Interviewer: The target is a ribosomal subunit interface protein from Microvirga, or possibly one domain of it: MTLTRKPPIAVQSSTVELGTALPEYARTRVQQVAGKYFGDLSGAAVYFSREGASYRCTVNMQMGSLRIVTGEAVGPDCHRAFDGALGKAAKQLRRLKRALRDDKPFKLDKDALLREGLRGT

The starting design is a 68-residue minibinder: SVEELERKAEEKIKSQLKEQLGVEVIYVKAVLIDEESDGYDFEYEAKIKKNGKEITQKGLNFIDYNDQ

Here is the predicted structure of the unmutated complex.
């Protein structure tokens, strides 16, 4: 069956108990955001940790085999930290989509290609 | 300086790739591309090793001022 293959979306934490509702919410939201900007999500990882009295979330989204976008945020609870981190990742997806649509190389791609060609090591 | 920010971003991205995505990282090169009110946007190239093969991944990463 090849109609749809769901990408793996890992939701993990270091010192925070997440329950069941937040991981399901996070998986759903990541899939929605990826679909809005690209249909090429190959995987994602969502991490939560405690940061003082607050919570940090990092959202990593793998777009195809060669590109990753990452957003992070801190919030008063895990849900708000996740929403913030996802928002930052979505901004990176918009940036990536613009670069690909306009057929403009990333700044690093141009510089890296030149350096690699000149150095060879 | 921008160079200092880029070097710190490279270390953070390398750590993120290893810890959160479970990949072996050979190097990360990062370039500052934008500044927001609460952090910096970087694009980066990472050379990683997966199943004995070297793979180049590109990425875009927002890094918060206050928590790094």
């Amino acid at each position: 069956m090849t109609l749809t293959r769901k990408p793996p979306i890992a939701v993990q934490s270091s010192t925070v108990e997440l329950g069941t509702a937040l991981p399901e919410y996070a998986r759903t939201r990541v899939q929605q955001v990826a679909g809005k900007y690209f249909g090429d999500l190959s995987g994602a990882a969502v991490y939560f940790s405690r940061e003082g009295a607050s919570y940090r979330c990092t959202v990593n989204m793998q777009m195809g085999s060669l590109r990753i976008v990452t957003g992070e945020a801190v919030g008063p609870d895990c849900h708000r930290a996740f929403d913030g981190a996802l928002g930052k990742a979505a901004k990176q997806l918009r940036r990536l989509k613009r670069a690909l649509r306009d057929d403009k190389p990333f700044k690093l791609d141009k510089d890296a290609l030149l350096r690699e060609g000149l150095r060879g090591t | 300086s921008v160079e200092e920010l880029e070097r710190k971003a490279e270390e953070k991205i390398k750590s993120q790739l290893k810890e959160q995505l479970g990949v072996e990282v050979i190097y990360v090169k990062a370039v500052l591309i934008d500044e927001e009110s609460d952090g910096y946007d970087f694009e980066y190239e990472a050379k990683i090793k997966k199943n004995g093969k070297e793979i180049t991944q590109k990425g875009l990463n927002f890094i918060d001022y206050n928590d790094q």

How does it sit?

Designer: Its third strand pairs with the target's strand at Leu66, Ile68 and Thr70. Acidic binder side chains face a target helix bearing Lys88, Lys91 and Arg95, while the binder's own helix reaches target Tyr47, Thr58 and Asn60. All structures and binding effects here are computed predictions, not measurements.

Interviewer: Take the binder mutations p.Lys12Gly and p.Asp34Glu. What happens?

Designer: Lys12, in the helix, forms a salt bridge with target Glu72, and Asp34, in the first strand, with target Arg95. The variant is a large predicted loss, with no reliable pose. Glycine removes a charge and may weaken the helix, but either mutation could be responsible.

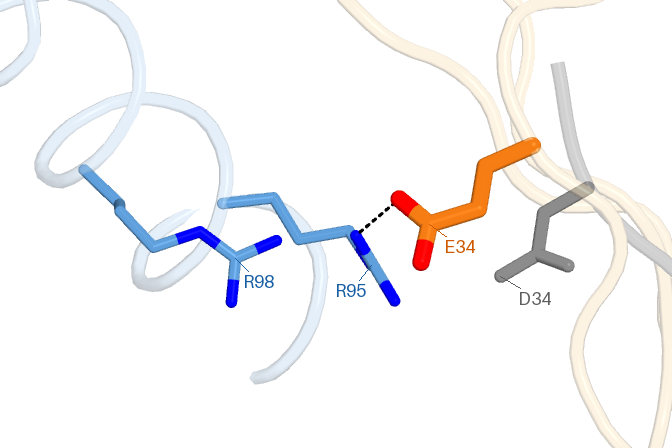
The p.Asp34Glu site beside target Arg95 and Arg98, with the old side chain gray, the new one orange and target residues blue. In every panel, a dashed line is a polar contact in that particular model; the text goes by what most predictions agree on, which may be fewer bonds.

Interviewer: What about p.Glu43Leu, p.Ile55Arg and p.Phe62Ser?

Designer: Glu43 hydrogen-bonds to the target backbone at Lys107 and Leu108, Ile55 grazes target Leu66, and Phe62 lies against target Lys88. The combination is computed to be strongly unfavorable. No convincing placement emerges, perhaps because leucine cannot make those hydrogen bonds and serine lacks the ring's bulk.

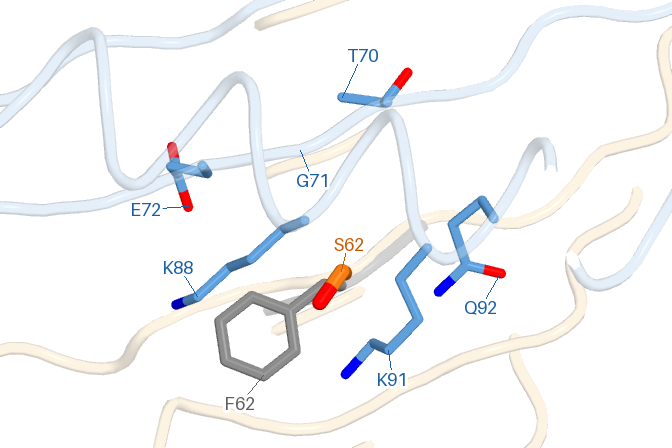
The p.Phe62Ser site with target Thr70, Lys88 and Gln92.

Interviewer: And p.Tyr44Phe with p.Lys58Pro?

Designer: Tyr44 brushes target Ile68 and Leu108, while Lys58 pairs its backbone with target Leu66 and Ile68. This is a far poorer predicted binder, and its pose is uncertain. Proline has no amide hydrogen and fits strands badly, so it plausibly disrupts the pairing.

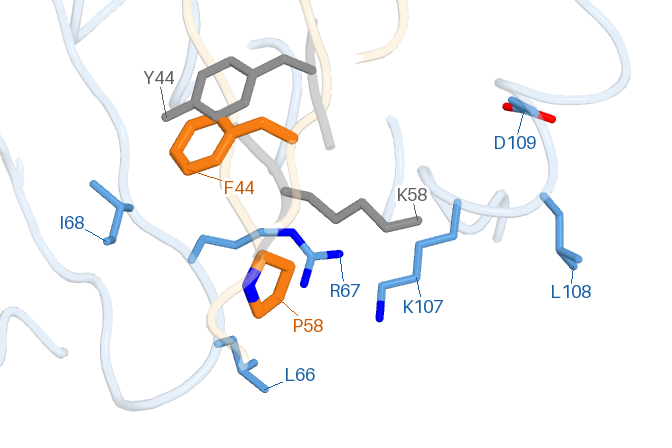
The p.Lys58Pro and p.Tyr44Phe sites with target Leu66, Ile68 and Asp109.

Interviewer: How do p.Tyr44Trp and p.Ile63Val fare?

Designer: Tyr44 only just reaches target Ile68, as Ile63 does target Glu72. The pair gives a predicted gain and becomes the template, the design that further mutations build on. Trp44 rests on Ile68 while Val63 stays marginal, so the larger ring probably helps, though it isn't tested alone.

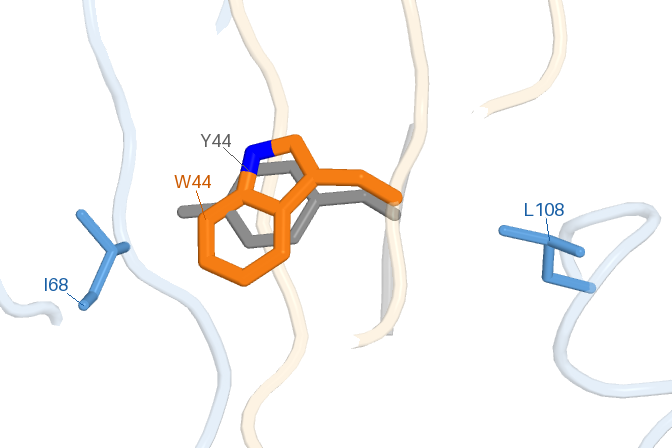
The p.Tyr44Trp site with target Ile68 and Leu108.

Interviewer: What of p.Glu36Phe, p.Asn61Gln and p.Phe62Ile?

Designer: Glu36 bridges target Lys88 and Lys91, Asn61 hydrogen-bonds to target Thr70, and Phe62 pairs with Thr70's backbone. The predicted loss is large. Phe36 lies on target Arg95 and Ile62 on target Lys88 and Gln92, but those bridges and hydrogen bonds vanish. Nonpolar contact apparently doesn't replace them.

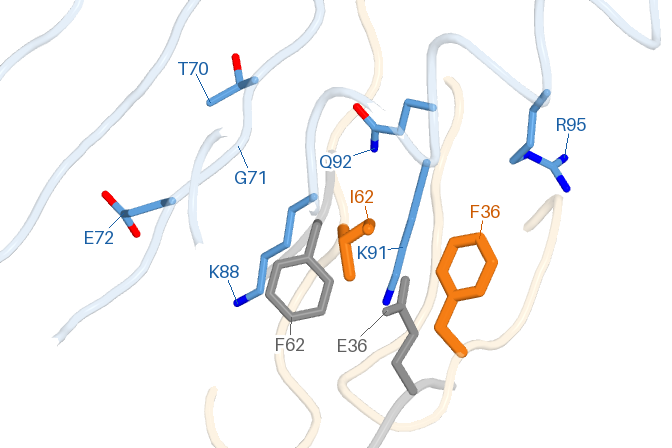
The p.Phe62Ile and p.Glu36Phe sites with target Thr70, Lys88, Lys91 and Arg95.

Interviewer: Suppose we make p.Gln20His, p.Asn61Arg and p.Asp67Tyr.

Designer: Gln20 touches target Tyr47, Thr58 and Asn60, Asn61 sits on target Thr70, and Asp67, in a loop, bridges target Arg56. Predicted binding is essentially unchanged, so the template stays. His20 keeps the hydrogen bond to Asn60, Arg61 bridges target Glu72, and Tyr67 merely leans on Arg56. The salt bridges gained and lost may cancel.

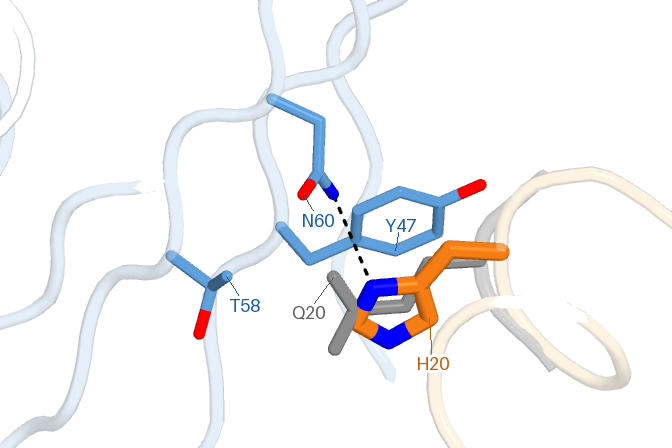
The p.Gln20His site with target Tyr47, Thr58 and Asn60.

Interviewer: And p.Gln20His and p.Asn61Arg with p.Tyr27Ser?

Designer: Gln20 and Asn61 start as before, and Tyr27 has no lasting target contact. This is a better predicted binder and the new template. His20 nestles against target Tyr47 and Thr58, and Arg61 bridges target Glu72. Keeping Asp67 may let that bridge pay off, although Ser27, also clear of the target, could contribute indirectly.

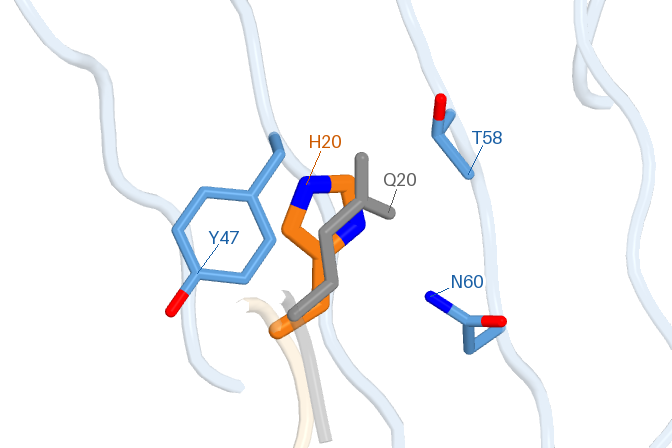
The p.Gln20His side chains beside target Tyr47, Thr58 and Asn60.

Interviewer: What do p.Lys12Arg, p.Asp41Arg and p.Asp67Tyr do?

Designer: Lys12 bridges target Glu72, Asp67 bridges target Arg56, and Asp41, in the second strand, engages target Gln92 and Arg95. Replacing them is computed to be very unfavorable. Each loses its salt bridge: Arg12 remains near Arg56, Tyr67 rests on Arg56 and target Val74, and Arg41 crowds Arg95. Repulsion likely contributes.

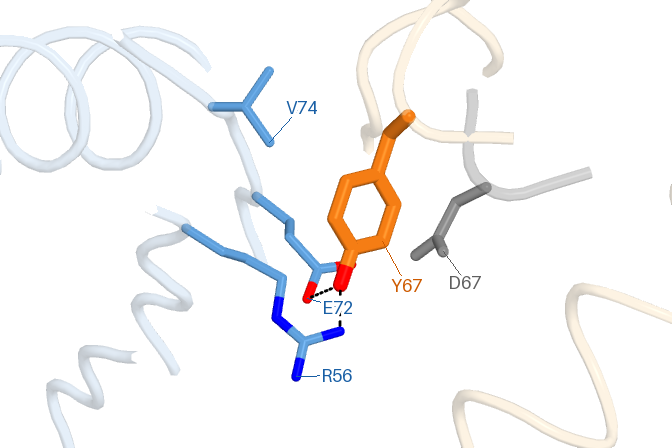
The p.Asp67Tyr site with target Arg56, Glu72 and Val74.

Interviewer: What about just p.Lys12Arg and p.Asp41Arg?

Designer: They replace the same partners of target Glu72 and Arg95, and the result is again a large predicted loss, so Tyr67 isn't needed for that. Arg12 keeps its bridge, but Arg41 sits beside Arg95, the pose shifts, and binder Glu36 and Asp38 release target Lys88. I suspect the charge reversal.

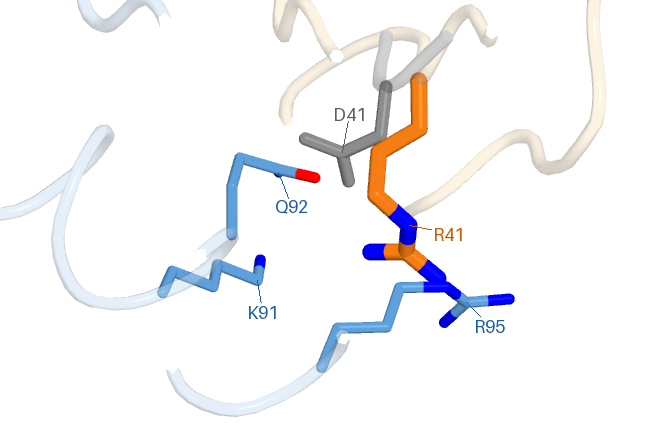
The p.Asp41Arg site with target Lys91, Gln92 and Arg95.

Interviewer: And p.Lys12Arg, p.Glu54Leu and p.Asp67Tyr?

Designer: Lys12 and Asp67 hold their bridges to target Glu72 and Arg56, while Glu54 has no regular partner. The variant is a poorer predicted binder. Arg12 still reaches Glu72, but neither Leu54 nor Tyr67 settles on the target. Losing the Arg56 bridge is a plausible cost.

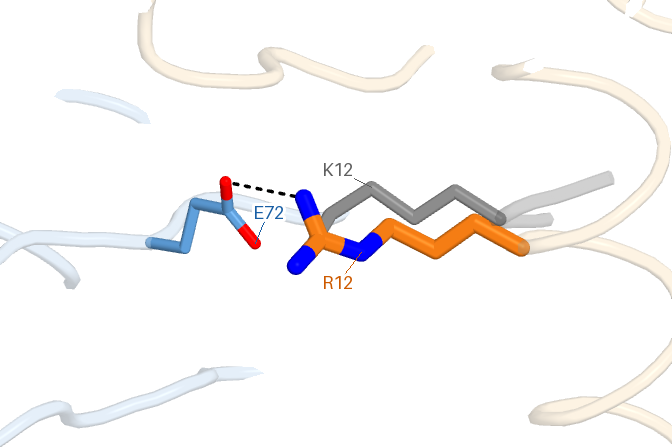
The p.Lys12Arg site with target Glu72.

Interviewer: How about p.Phe42Tyr with p.Asp67Tyr?

Designer: Phe42 makes no consistent target contact, and Asp67 bridges target Arg56. Together they bring a predicted loss. Tyr42 stays clear, Tyr67 lies on target Arg56 and Glu72, and in a shifted pose binder Lys12 loses Glu72. A neutral ring seems an inadequate substitute for the acid.

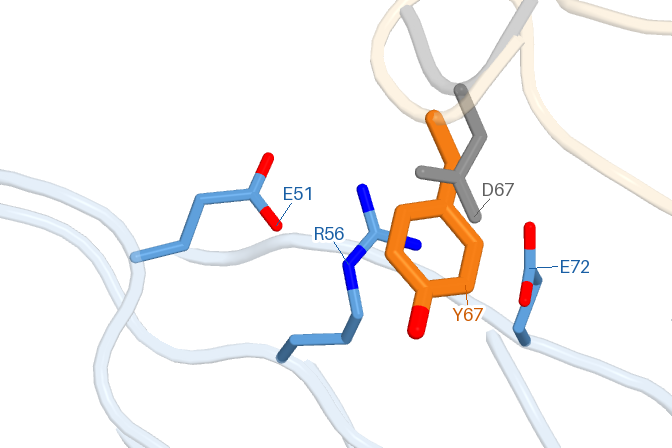
The p.Asp67Tyr site with target Glu51, Arg56 and Glu72.

Interviewer: And p.Asp41Arg with p.Phe42Tyr?

Designer: Asp41 binds target Gln92 and Arg95, while its neighbor Phe42 has no stable partner. The change is computed to be unfavorable. Tyr42 adds no contact, and Arg41 touches both target residues but trades attraction to Arg95 for likely repulsion.

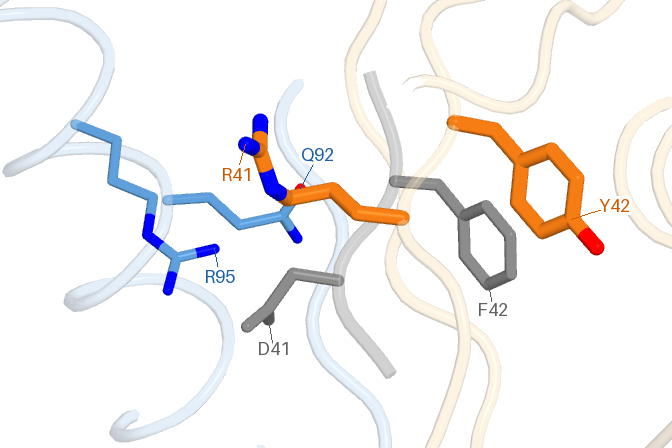
The p.Asp41Arg and p.Phe42Tyr sites with target Gln92 and Arg95.

Interviewer: What if p.Ser15Glu accompanies p.Asp41Arg?

Designer: Ser15, in the helix, doesn't reliably touch the target, and Asp41 bridges target Arg95. This variant is a much poorer predicted binder. Glu15 finds no partner, and Arg41 hydrogen-bonds to target Gln92 but lies near positive target Lys91 and Arg95. Arg41 is never tested alone, yet every variant carrying it suffers.

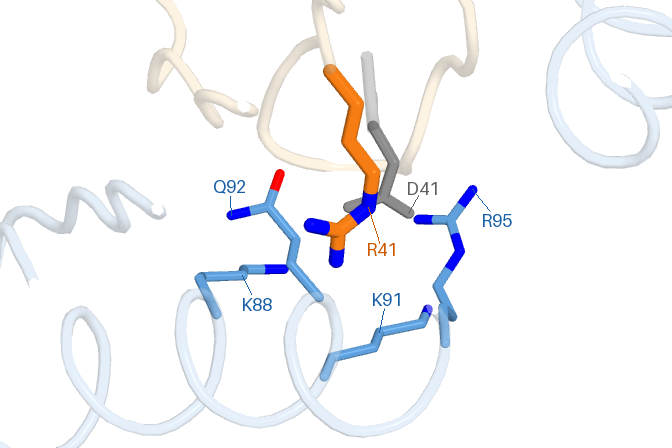
The p.Asp41Arg site with target Lys88, Lys91, Gln92 and Arg95.

Interviewer: What comes of p.Ile33Lys, p.Asp38Glu and p.Val63Ala?

Designer: Ile33 rests on target Arg95, Asp38 bridges target Lys88, and Val63 skims target Glu72. A large predicted loss follows. The pose moves, Lys33 scarcely reaches target Lys107, and Glu38 and Ala63 lose contact. Lysine may be unwelcome on this basic surface, and Glu38 shows that keeping a charge needn't keep its bridge.

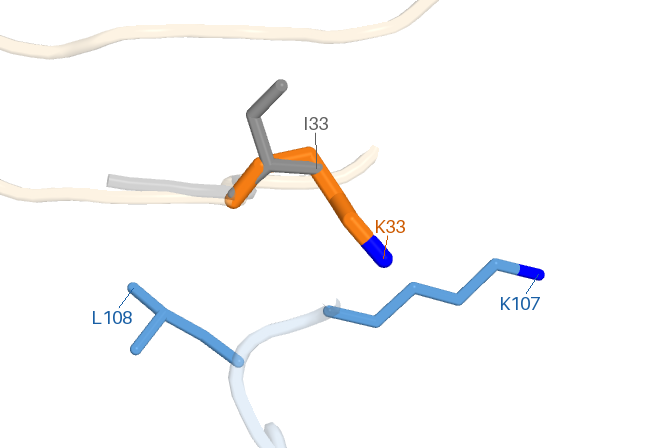
The p.Ile33Lys site with target Lys107 and Leu108, the old binder overlaid on the new pose.

Interviewer: And p.Lys12Arg, p.His20Phe and p.Leu60His?

Designer: Lys12 bridges target Glu72, His20 sits on target Tyr47 and Thr58, and Leu60 nestles among target Val69, Gln92, Leu96 and Phe106. The set is computed to be highly unfavorable. Arg12 keeps its bridge, and Phe20 moves toward target Ala45 and Ile68. His60 retains the strand pairing and hydrogen-bonds to target Arg67, but abandons Val69, Leu96 and Phe106. That oily pocket probably suits a polar ring badly.

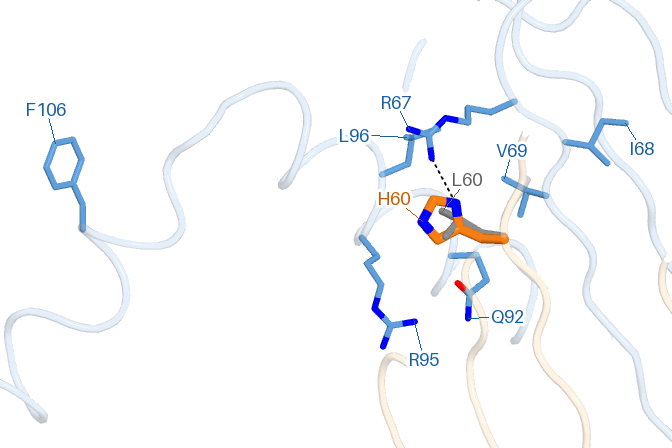
The p.Leu60His site with target Arg67, Val69, Leu96 and Phe106.

Interviewer: What about p.Glu36Lys and p.Phe62Leu?

Designer: Glu36 bridges target Lys88 and Lys91, and Phe62 covers Lys88 while pairing with target Thr70. The outcome is a predicted loss. Lys36 leaves the interface, as expected of a like charge, and Leu62 only brushes target Thr70 and Gln92. Either could matter.

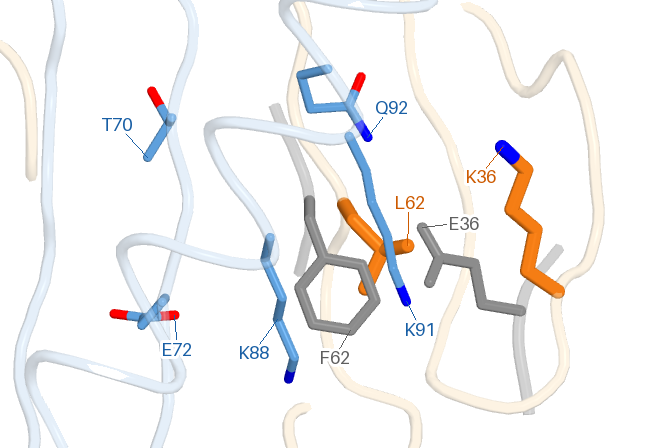
The p.Phe62Leu and p.Glu36Lys sites with target Thr70, Lys88, Lys91 and Gln92.

Interviewer: How do p.Glu43Leu and p.Asp64Glu compare with the template?

Designer: There, Glu43 lies against target Phe106 and Leu108, and Asp64 bridges target Arg56 and hydrogen-bonds to the backbone of target Glu72. They make a far poorer predicted binder. Yet Leu43 and Glu64 preserve those contacts, and Glu64 even reaches target Val74. Binder Lys58 and Leu60 lose some packing, but the contacts don't explain so large a drop.

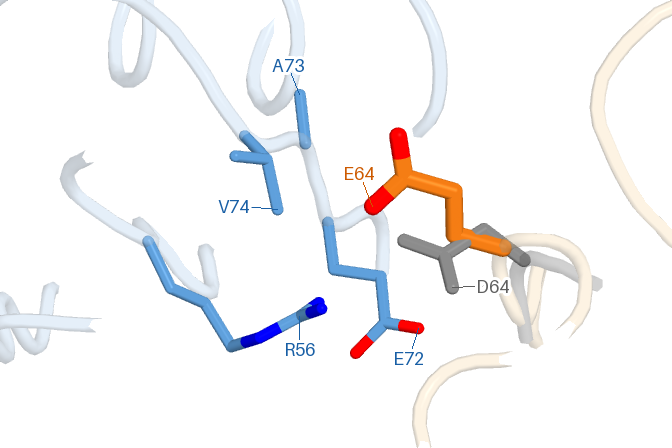
The p.Asp64Glu site with target Arg56, Glu72 and Val74.

Interviewer: And p.Asp41Thr with p.Glu43Met?

Designer: Asp41 bridges target Arg95, and Glu43 touches target Phe106 and Leu108. The predicted loss is severe. Thr41 hydrogen-bonds to Arg95 without a salt bridge, and Met43 keeps only Phe106. Removing both acids may weaken attraction to this positive region.

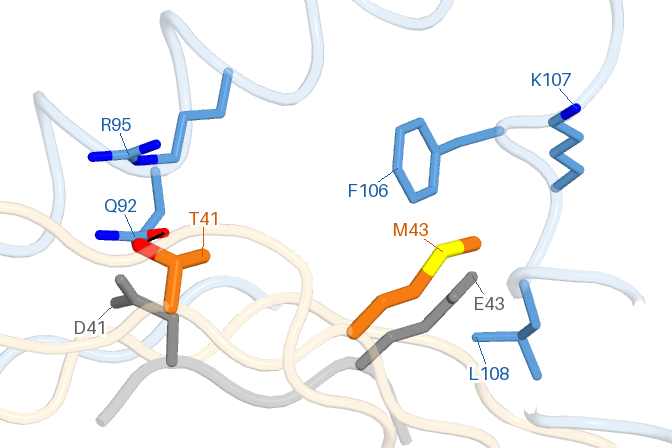
The p.Glu43Met and p.Asp41Thr sites with target Arg95, Phe106 and Leu108.

Interviewer: What happens with p.Lys29Met and p.Phe42Tyr?

Designer: Lys29, in the first strand, lies on target Leu108, and Phe42 has no steady partner. The pair is computed to be favorable and becomes the template. Met29 keeps the Leu108 contact without a charge, which should suit leucine. Tyr42 still stays clear of the target and also appears in poorer variants, so methionine is the likelier contributor, though it isn't isolated.

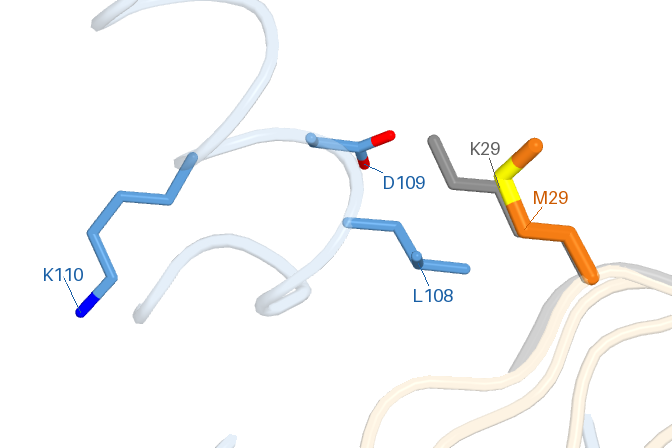
The p.Lys29Met site with target Leu108, Asp109 and Lys110.

Interviewer: Which design is best overall?

Designer: That one, a far better predicted binder than the start, with a confidently modelled interface. It carries p.Gln20His, p.Tyr27Ser, p.Lys29Met, p.Phe42Tyr, p.Tyr44Trp, p.Asn61Arg and p.Ile63Val.

Its sequence is: SVEELERKAEEKIKSQLKEHLGVEVISVMAVLIDEESDGYDYEWEAKIKKNGKEITQKGLRFVDYNDQ

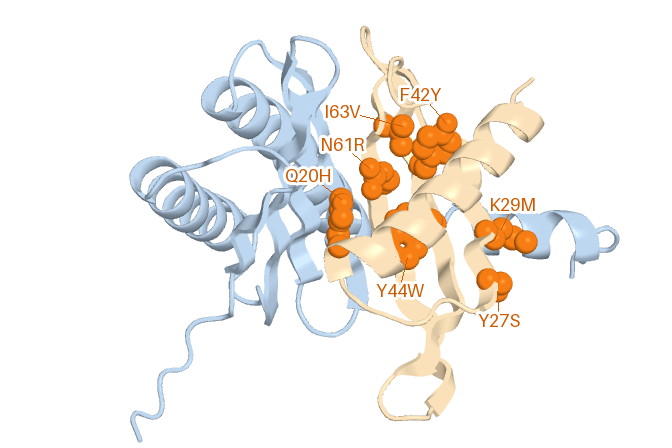
The whole final complex, with the target pale blue, the binder pale orange and side chains that differ from the start as orange spheres.

Interviewer: So what does this target want from a binder?

Designer: The predictions favor an unbroken strand through binder positions 58, 60 and 62, paired with target Ile68 and Thr70, with nonpolar Leu60 toward target Leu96 and aromatic Phe62 on target Lys88. They favor acids at binder 34, 36, 38 and 41 facing target Lys88, Lys91 and Arg95, with Glu43 beside target Lys107. Binder Asp64 and Asp67 answer target Arg56, while binder Lys12 and Arg61 answer target Glu72. Further packing comes from binder Trp44 on target Ile68, Met29 on target Leu108 and His20 on target Tyr47 and Thr58.

Because the mutations come in groups, individual assignments remain inferences. Still, the predictions argue against proline in the pairing strand, a polar residue at 60, smaller side chains at 62, nonpolar replacements for the interface acids, and positive charges facing the target's basic helix.